A leucine on a surface helix of the target, a nuclear transport factor 2 family protein, lies at the centre of the site considered here. Around it are small and polar side chains, a loop bearing a proline, and a second helix carrying glutamates. The binder is a 63-residue miniprotein that meets this surface with two helices. Every structure and every binding outcome described here is a computational prediction, not a measurement.

Target sequence: MDKKQFVVEFWREVATQNASNLLSYFSPDAVINWHNTDEQFSVGEFIVANCEYPGDWLGHVERIEEVSDDLVITVARVWEATDGFSCHAVSFFMFRDDTIVRLDEYWGDDGKAPQWRLDKKIGRPISQT

Starting binder sequence: GVSEKLERVKSHMERYKDYREGFVAIYLILSKILKKDEDVMTEEQREELEALMAEAEKKAAER

The predicted pose of the binder on its target:
């Protein structure tokens, strides 16, 4: 199975909140950890948490690292289509055979740099590089 | 189509038969199918969907 294609398709289903398709990506005994909020979910709980989140969301996988046959890491950007909310997730996909058995994620909101750094004129926007 | 979606749900119900929280997600899936496809659904398909929703709800409530 092409795990790179698997994780790209997974992120599309997550961002578009396609609950039916998402069940197929996991082993039924899988666990999903959101480390930023200290939450562990079963697969069913994860689908509720992801797919009942309000808004119209889009996603793009910015980086994929295939560490081993059973471990893939992604960085994805997820954003609300109309109001400018945006976040990034680093996700560690641990596979058993052809499905996810453990997913570890680290979510962070995108936003402006703190004013004290802007006032010091240190750093520059990534988009200008 | 609706028939393909319902067959996929039945497959999920079998695969997740020992995982109560899986049935919570399955109920959510069935609710979304009803909301999205109600106007193209045959009466037989609606009856089957409602029966599956009742089964999923019951399974989600078991301990």
């Amino acid at each position: 199975m092409d795990k790179k294609q698997f994780v790209v398709e997974f992120w599309r289903e997550v961002a578009t909140q396609n609950a039916s398709n998402l069940l197929s990506y996991f082993s039924p005994d899988a666990v999903i950890n959101w480390h930023n909020t200290d939450e562990q979910f079963s697969v069913g709980e994860f689908i509720v948490a992801n797919c009942e989140y309000p808004g119209d969301w889009l996603g793009h996988v910015e980086r994929i690292e295939e560490v081993s046959d059973d471990l893939v890491i992604t960085v994805a950007r997820v954003w609300e289509a109309t109001d400018g909310f945006s976040c990034h997730a680093v996700s560690f996909f641990m596979f058993r055979d052809d499905t996810i058995v453990r997913l570890d994620e680290y979510w962070g909101d995108d936003g402006k740099a703190p004013q004290w750094r802007l006032d010091k004129k240190i750093g520059r926007p990534i988009s200008q590089t | 189509g609706v028939s393909e979606k319902l067959e996929r749900v039945k497959s999920h119900m079998e695969r997740y038969k020992d995982y109560r929280e899986g049935f919570v997600a399955i109920y959510l899936i069935l609710s979304k199918i009803l909301k999205k496809d109600e106007d193209v659904m045959t009466e037989e398909q609606r009856e089957e969907l409602e029966a599956l929703m009742a089964e999923a709800e019951k399974k989600a409530a078991e301990r």

The first step is R8N, in helix 1 of the binder, where Arg8 hydrogen-bonds to the target's Asn21 and Ser24. The edit is predicted to be affinity-reducing, and the starting design is retained. The variant cannot be placed reliably on the target, so its contacts are unknown. Asparagine is polar, but it may be too short to reach the same partners.

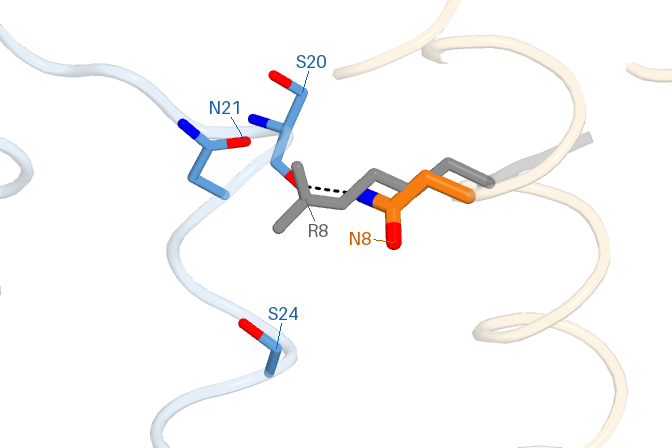
R8N beside target Ser20, Asn21 and Ser24, with the old side chain in gray, the new one in orange and target residues in blue. In every panel, a dashed line is a polar contact in that particular model; the discussion ignores those that don't recur across predictions.

The next step, V24I, alters a helix 2 valine that only grazes target Val48. For this variant the predicted strength of binding grows, and it becomes the best design so far. Ile24 also just brushes Val48, so the contacts do not explain the gain, although an extra methyl group may cover a little more surface.

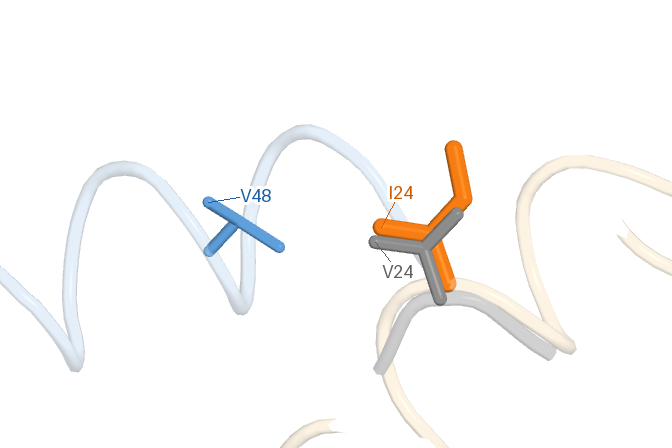
V24I beside target Val48.

In R8Q+Y19F+E21D, three binder positions change together. Arg8 at this stage hydrogen-bonds to target Asn21, Tyr19 in the loop between the helices rests on target Pro28 and Asp29, and Glu21 in helix 2 lies against the like-charged target Glu45. One would expect this variant to bind more tightly than the best design so far, and all three edits are carried forward. Gln8 hydrogen-bonds to target Ser20 and Asn21, Phe19 keeps the loop contacts, and Asp21 touches and hydrogen-bonds to target Ser42, though it remains near Glu45. The new polar contacts plausibly help, but no single edit can be credited.

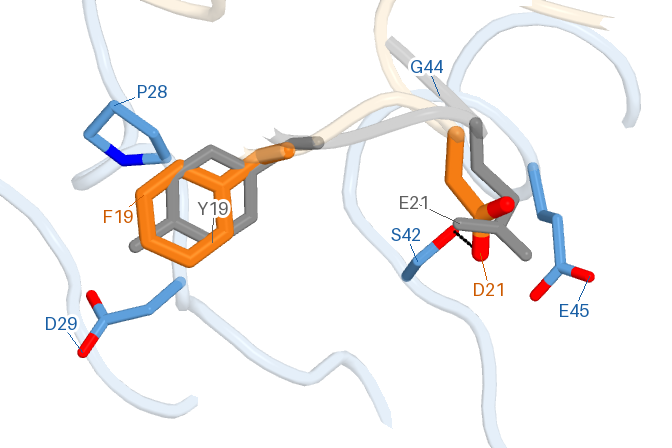
E21D and Y19F with target Pro28, Asp29, Ser42, Gly44 and Glu45.

Y16E+I29V involves both binder helices. Tyr16 hydrogen-bonds to the backbone of target Leu23 and nestles among Leu23, Pro28 and Val43, while Ile29 covers target Ala19, Ser20 and Leu23. The pair is computed to be strongly affinity-reducing and is set aside. No dependable bound arrangement emerges. A carboxylate in place of an aromatic ring among nonpolar groups is a likely cause, though this step cannot separate the edits.

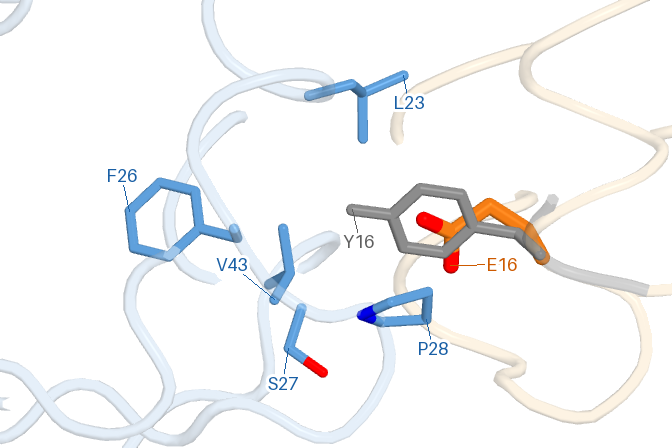
Y16E, laid onto the earlier design's pose, with target Leu23, Phe26, Ser27, Pro28 and Val43.

I26A shortens a helix 2 residue that has only glancing contact with target Leu23. The modelled strength of binding shrinks sharply, so Ile26 stays. The variant has no well-defined position on the target. So slight a contact hardly accounts for this; the isoleucine may instead support the packing of the binder's own helices.

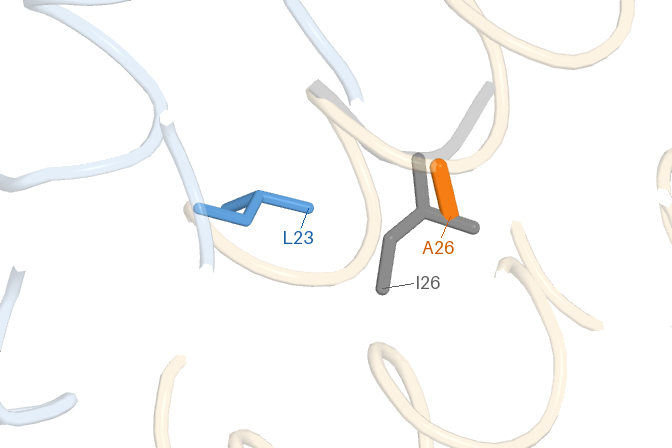
I26A, laid onto the earlier design's pose, with target Leu23.

Y16W exchanges one aromatic residue for another where binder Tyr16 meets target Leu23, Pro28 and Val43 and bonds to the Leu23 backbone. One would expect weaker binding than for the best design so far, and tyrosine is kept. Trp16 touches the same residues but lacks the hydrogen bond. This suggests that the tyrosine hydroxyl contributes something that ring area cannot replace.

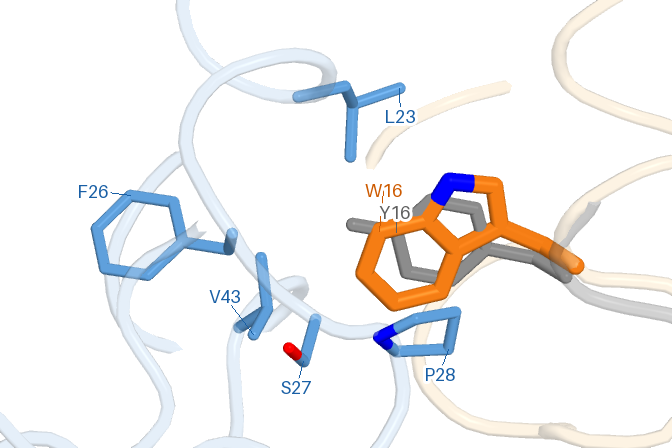
Y16W with target Leu23, Phe26, Ser27, Pro28 and Val43.

I29V is now made alone, at the helix 2 position that covers target Ala19, Ser20 and Leu23. The prediction classes it as affinity-enhancing, and it is carried forward. Val29 keeps Ala19 and Ser20 and gives up Leu23. Lost contact does not itself explain a gain, but the smaller residue may let the helices settle more comfortably. The result also points to Y16E as the likely liability in Y16E+I29V.

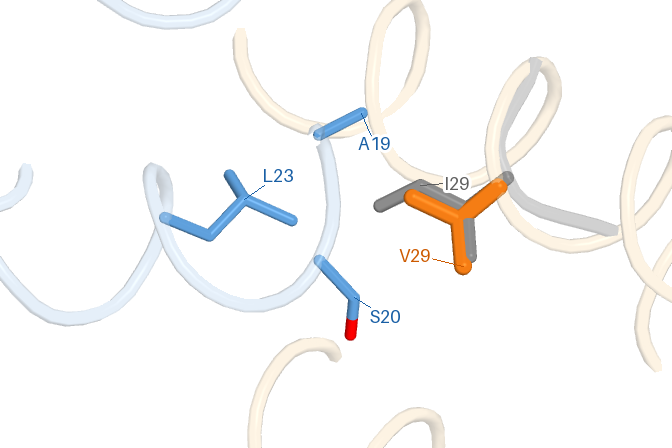
I29V with target Ala19, Ser20 and Leu23.

F19Y+R20P acts where the binder's loop enters helix 2. Phe19 lies on target Pro28 and Asp29, and Arg20 has no consistent partner on the target. The predicted strength of binding grows greatly, and both edits join the best design so far. Tyr19 makes the same contacts as phenylalanine, and Pro20 likewise finds no steady partner, but the binder's terminal Arg63 gains a salt bridge to target Glu45. Proline restricts the backbone and is often well suited to the start of a helix, so it may steady this junction. Its share cannot be separated from that of the restored tyrosine.

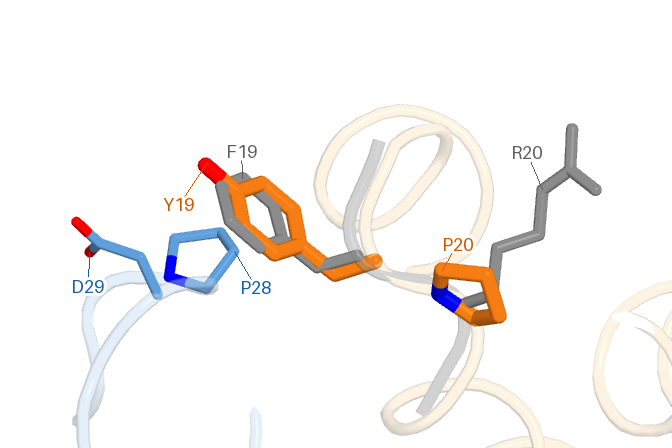
F19Y and R20P with target Pro28 and Asp29.

Y16D+L28I changes binder Tyr16, set among target Leu23, Pro28 and Val43, together with Leu28 of helix 2, which leans on target Val48 and Glu52. One would expect this variant to bind far more weakly, and neither edit is kept. The complex is too uncertain for contacts to be read. Aspartate probably suits the nonpolar patch as poorly as glutamate seems to, while the effect of isoleucine's different branching remains unresolved.

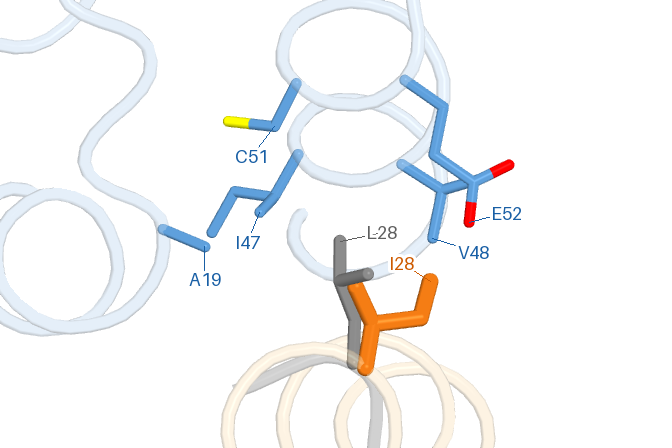
L28I, laid onto the earlier design's pose, with target Ala19, Ile47, Val48, Cys51 and Glu52.

H12M replaces a helix 1 histidine that hydrogen-bonds to both the backbone and the side chain of target Ser20 and rests against Leu23. The edit is predicted to be strongly affinity-reducing, so His12 remains. Met12 touches target Leu23 and Ser24 but makes neither bond. Binder Gln8 also loses its bonds to Ser20 and Asn21, and binder Ile24 leaves target Gly44. The histidine's polar contacts appear to hold a wider stretch of the interface in register.

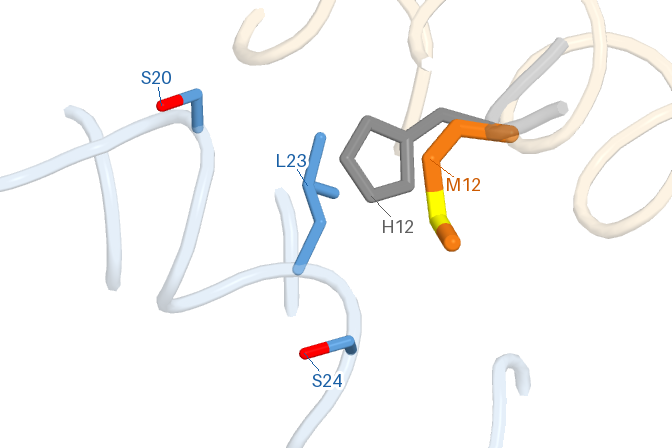
H12M with target Ser20, Leu23 and Ser24.

R15N+D21T alters a polar residue on each binder helix. Arg15 hydrogen-bonds to the backbone of target Leu23 and Phe26 and lies along Pro28, while Asp21 bonds to target Ser42 near Glu45. The computed strength of binding shrinks greatly, and the pair is dropped. Asn15 scarcely reaches Pro28, whereas Thr21 preserves the Ser42 bond and removes the like-charge pairing. Elsewhere, binder Gln8 loses target Asn21, and binder Ile24 loses target Gly44 and Glu45. The missing arginine bonds seem the likelier cause, although neither edit is tested alone.

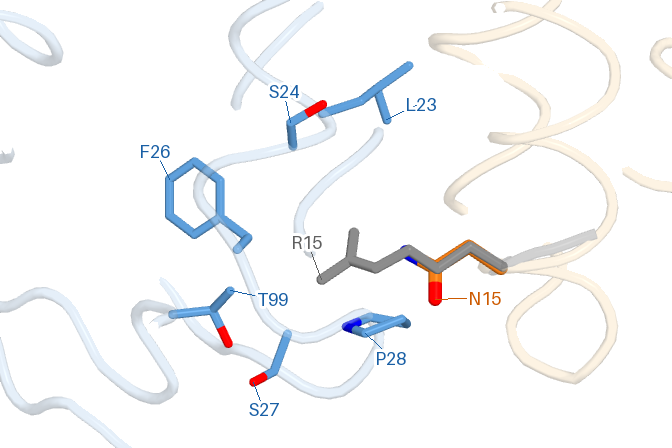
R15N with target Leu23, Ser24, Phe26, Ser27, Pro28 and Thr99.

G22T+K32T concerns two lightly engaged residues of helix 2. Gly22 skims target Leu23 and Gly44, and Lys32 skims target Gln17 and Cys51. Compared with the best design so far, one would expect much weaker binding, and both edits are discarded. Thr22 presses on Gly44, Thr32 has no lasting target contact, and binder Asp21 and Ile24 lose their hold on target Ser42 and Gly44, respectively. A branched side chain in place of glycine may wedge the surfaces apart, though the lysine edit could also contribute.

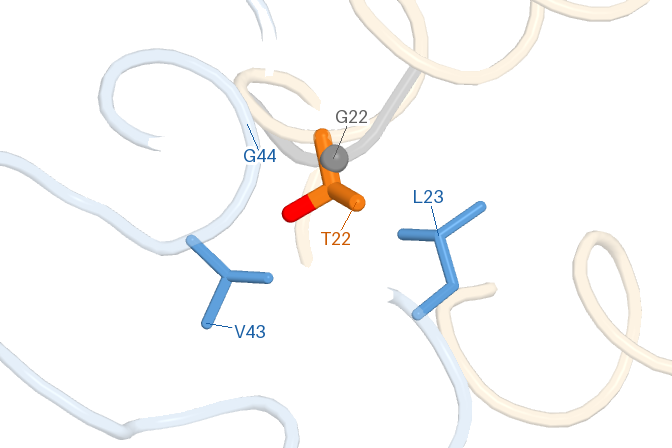
G22T with target Leu23, Val43 and Gly44.

H12Y+R15I changes neighbours on one face of helix 1: His12, bonded to target Ser20, and Arg15, bonded to the backbone of target Leu23 and Phe26. The pair is modelled as strongly affinity-reducing and is not retained. Tyr12 keeps a bond to the Ser20 backbone and touches Leu23 and Ser24, but misses the serine side chain. Ile15 offers only packing against target Pro28. Binder Gln8 and Tyr16 lose their hydrogen bonds too, which suggests that the polar contacts along this helix depend on one another.

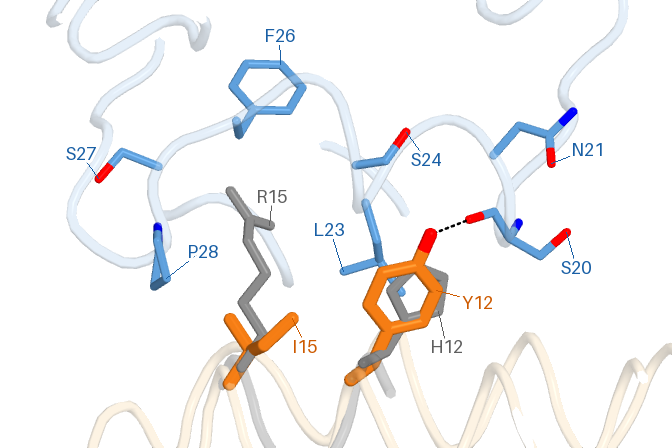
H12Y and R15I with target Ser20, Asn21, Leu23, Ser24, Phe26, Ser27 and Pro28.

Q8M substitutes a side chain of similar length for binder Gln8, which hydrogen-bonds to target Ser20 and Asn21. The predicted strength of binding shrinks, and glutamine stays. Met8 makes only faint contact with those residues, and the salt bridge from binder Arg63 to target Glu45 disappears. Reach without a polar tip is apparently insufficient here.

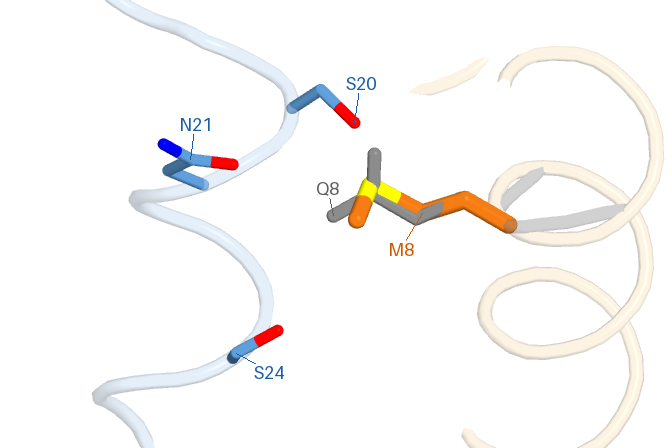
Q8M with target Ser20, Asn21 and Ser24.

Q8K places lysine at the same position, in place of the amide bonded to target Ser20 and Asn21. One would expect this variant to bind about as tightly as the best design so far, which is left unchanged. Lys8 hydrogen-bonds to Asn21 alone. Taken with the asparagine and methionine variants, this implies that position 8 benefits from both length and a hydrogen-bond donor, with or without a positive charge.

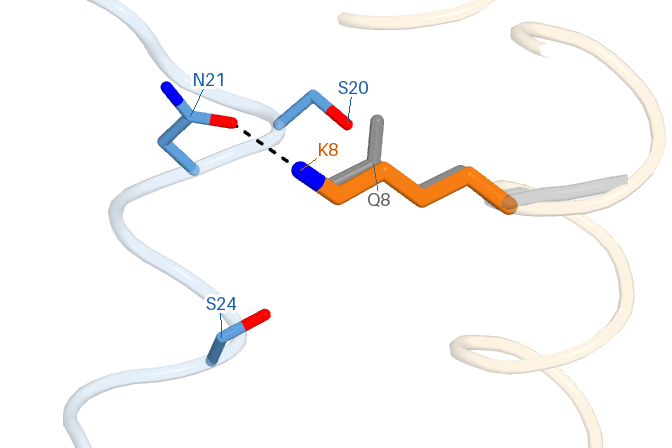
Q8K with target Ser20, Asn21 and Ser24.

H12L puts leucine where binder His12 bonds to target Ser20 and touches Leu23. The edit is predicted to be strongly affinity-reducing, and histidine is retained. Leu12 still meets Leu23, as binder Ala25 now does, but it cannot form the histidine's bonds. Also lost are the links from binder Gln8, Arg15 and Arg63 to target Ser20, the Leu23 backbone and Glu45, respectively. As with methionine, nonpolar contact seems a poor substitute for the imidazole's hydrogen bonding.

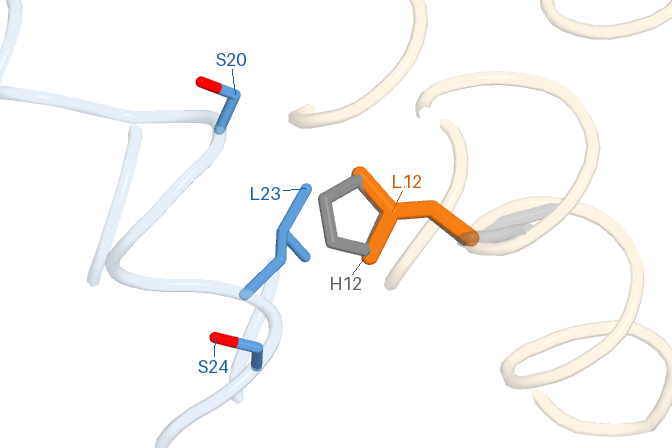
H12L with target Ser20, Leu23 and Ser24.

The best design overall carries R8Q+R20P+E21D+V24I+I29V relative to the start. It is predicted to bind far more strongly, and its interface is modelled with confidence.

Final binder sequence: GVSEKLEQVKSHMERYKDYPDGFIAIYLVLSKILKKDEDVMTEEQREELEALMAEAEKKAAER

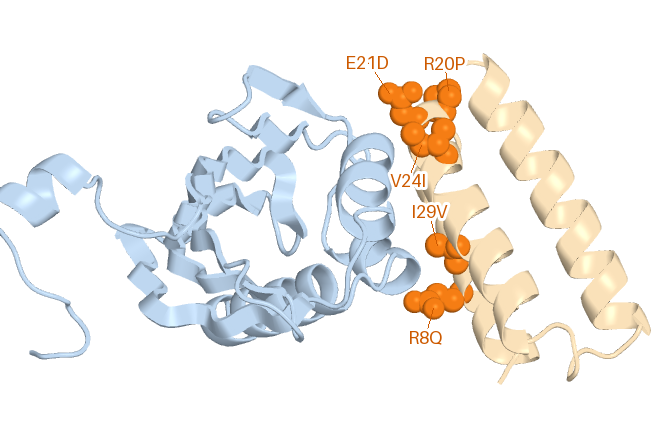
The whole final complex, with the target in pale blue, the binder in pale orange and the side chains that differ from the start as orange spheres.

For this target, the predictions favor a binder that surrounds Leu23 while hydrogen-bonding to the backbone and polar side chains nearby. Helix 1 supplies most of these bonds. It does best with a long donor such as glutamine or lysine at position 8, histidine at 12 facing target Ser20, arginine at 15 reaching the backbone of target Leu23 and Phe26, and tyrosine at 16, which combines packing with a backbone bond. An aromatic residue at binder position 19 covers target Pro28 and Asp29, and tyrosine there followed by Pro20 is the favored pairing.

On helix 2 the predictions favor a close fit of modest side chains: Asp21 at target Ser42, and nonpolar Ile24, Ala25, Leu28 and Val29 against the target's helices, with Gly22 and Ile26 left in place. The binder's Arg63 can pair with target Glu45. The changes to avoid are an acidic residue at 16, a short or nonpolar residue at 8, trimming Ile26 to alanine, probably added bulk at 22, and trading the hydrogen bonds of helix 1 for packing alone.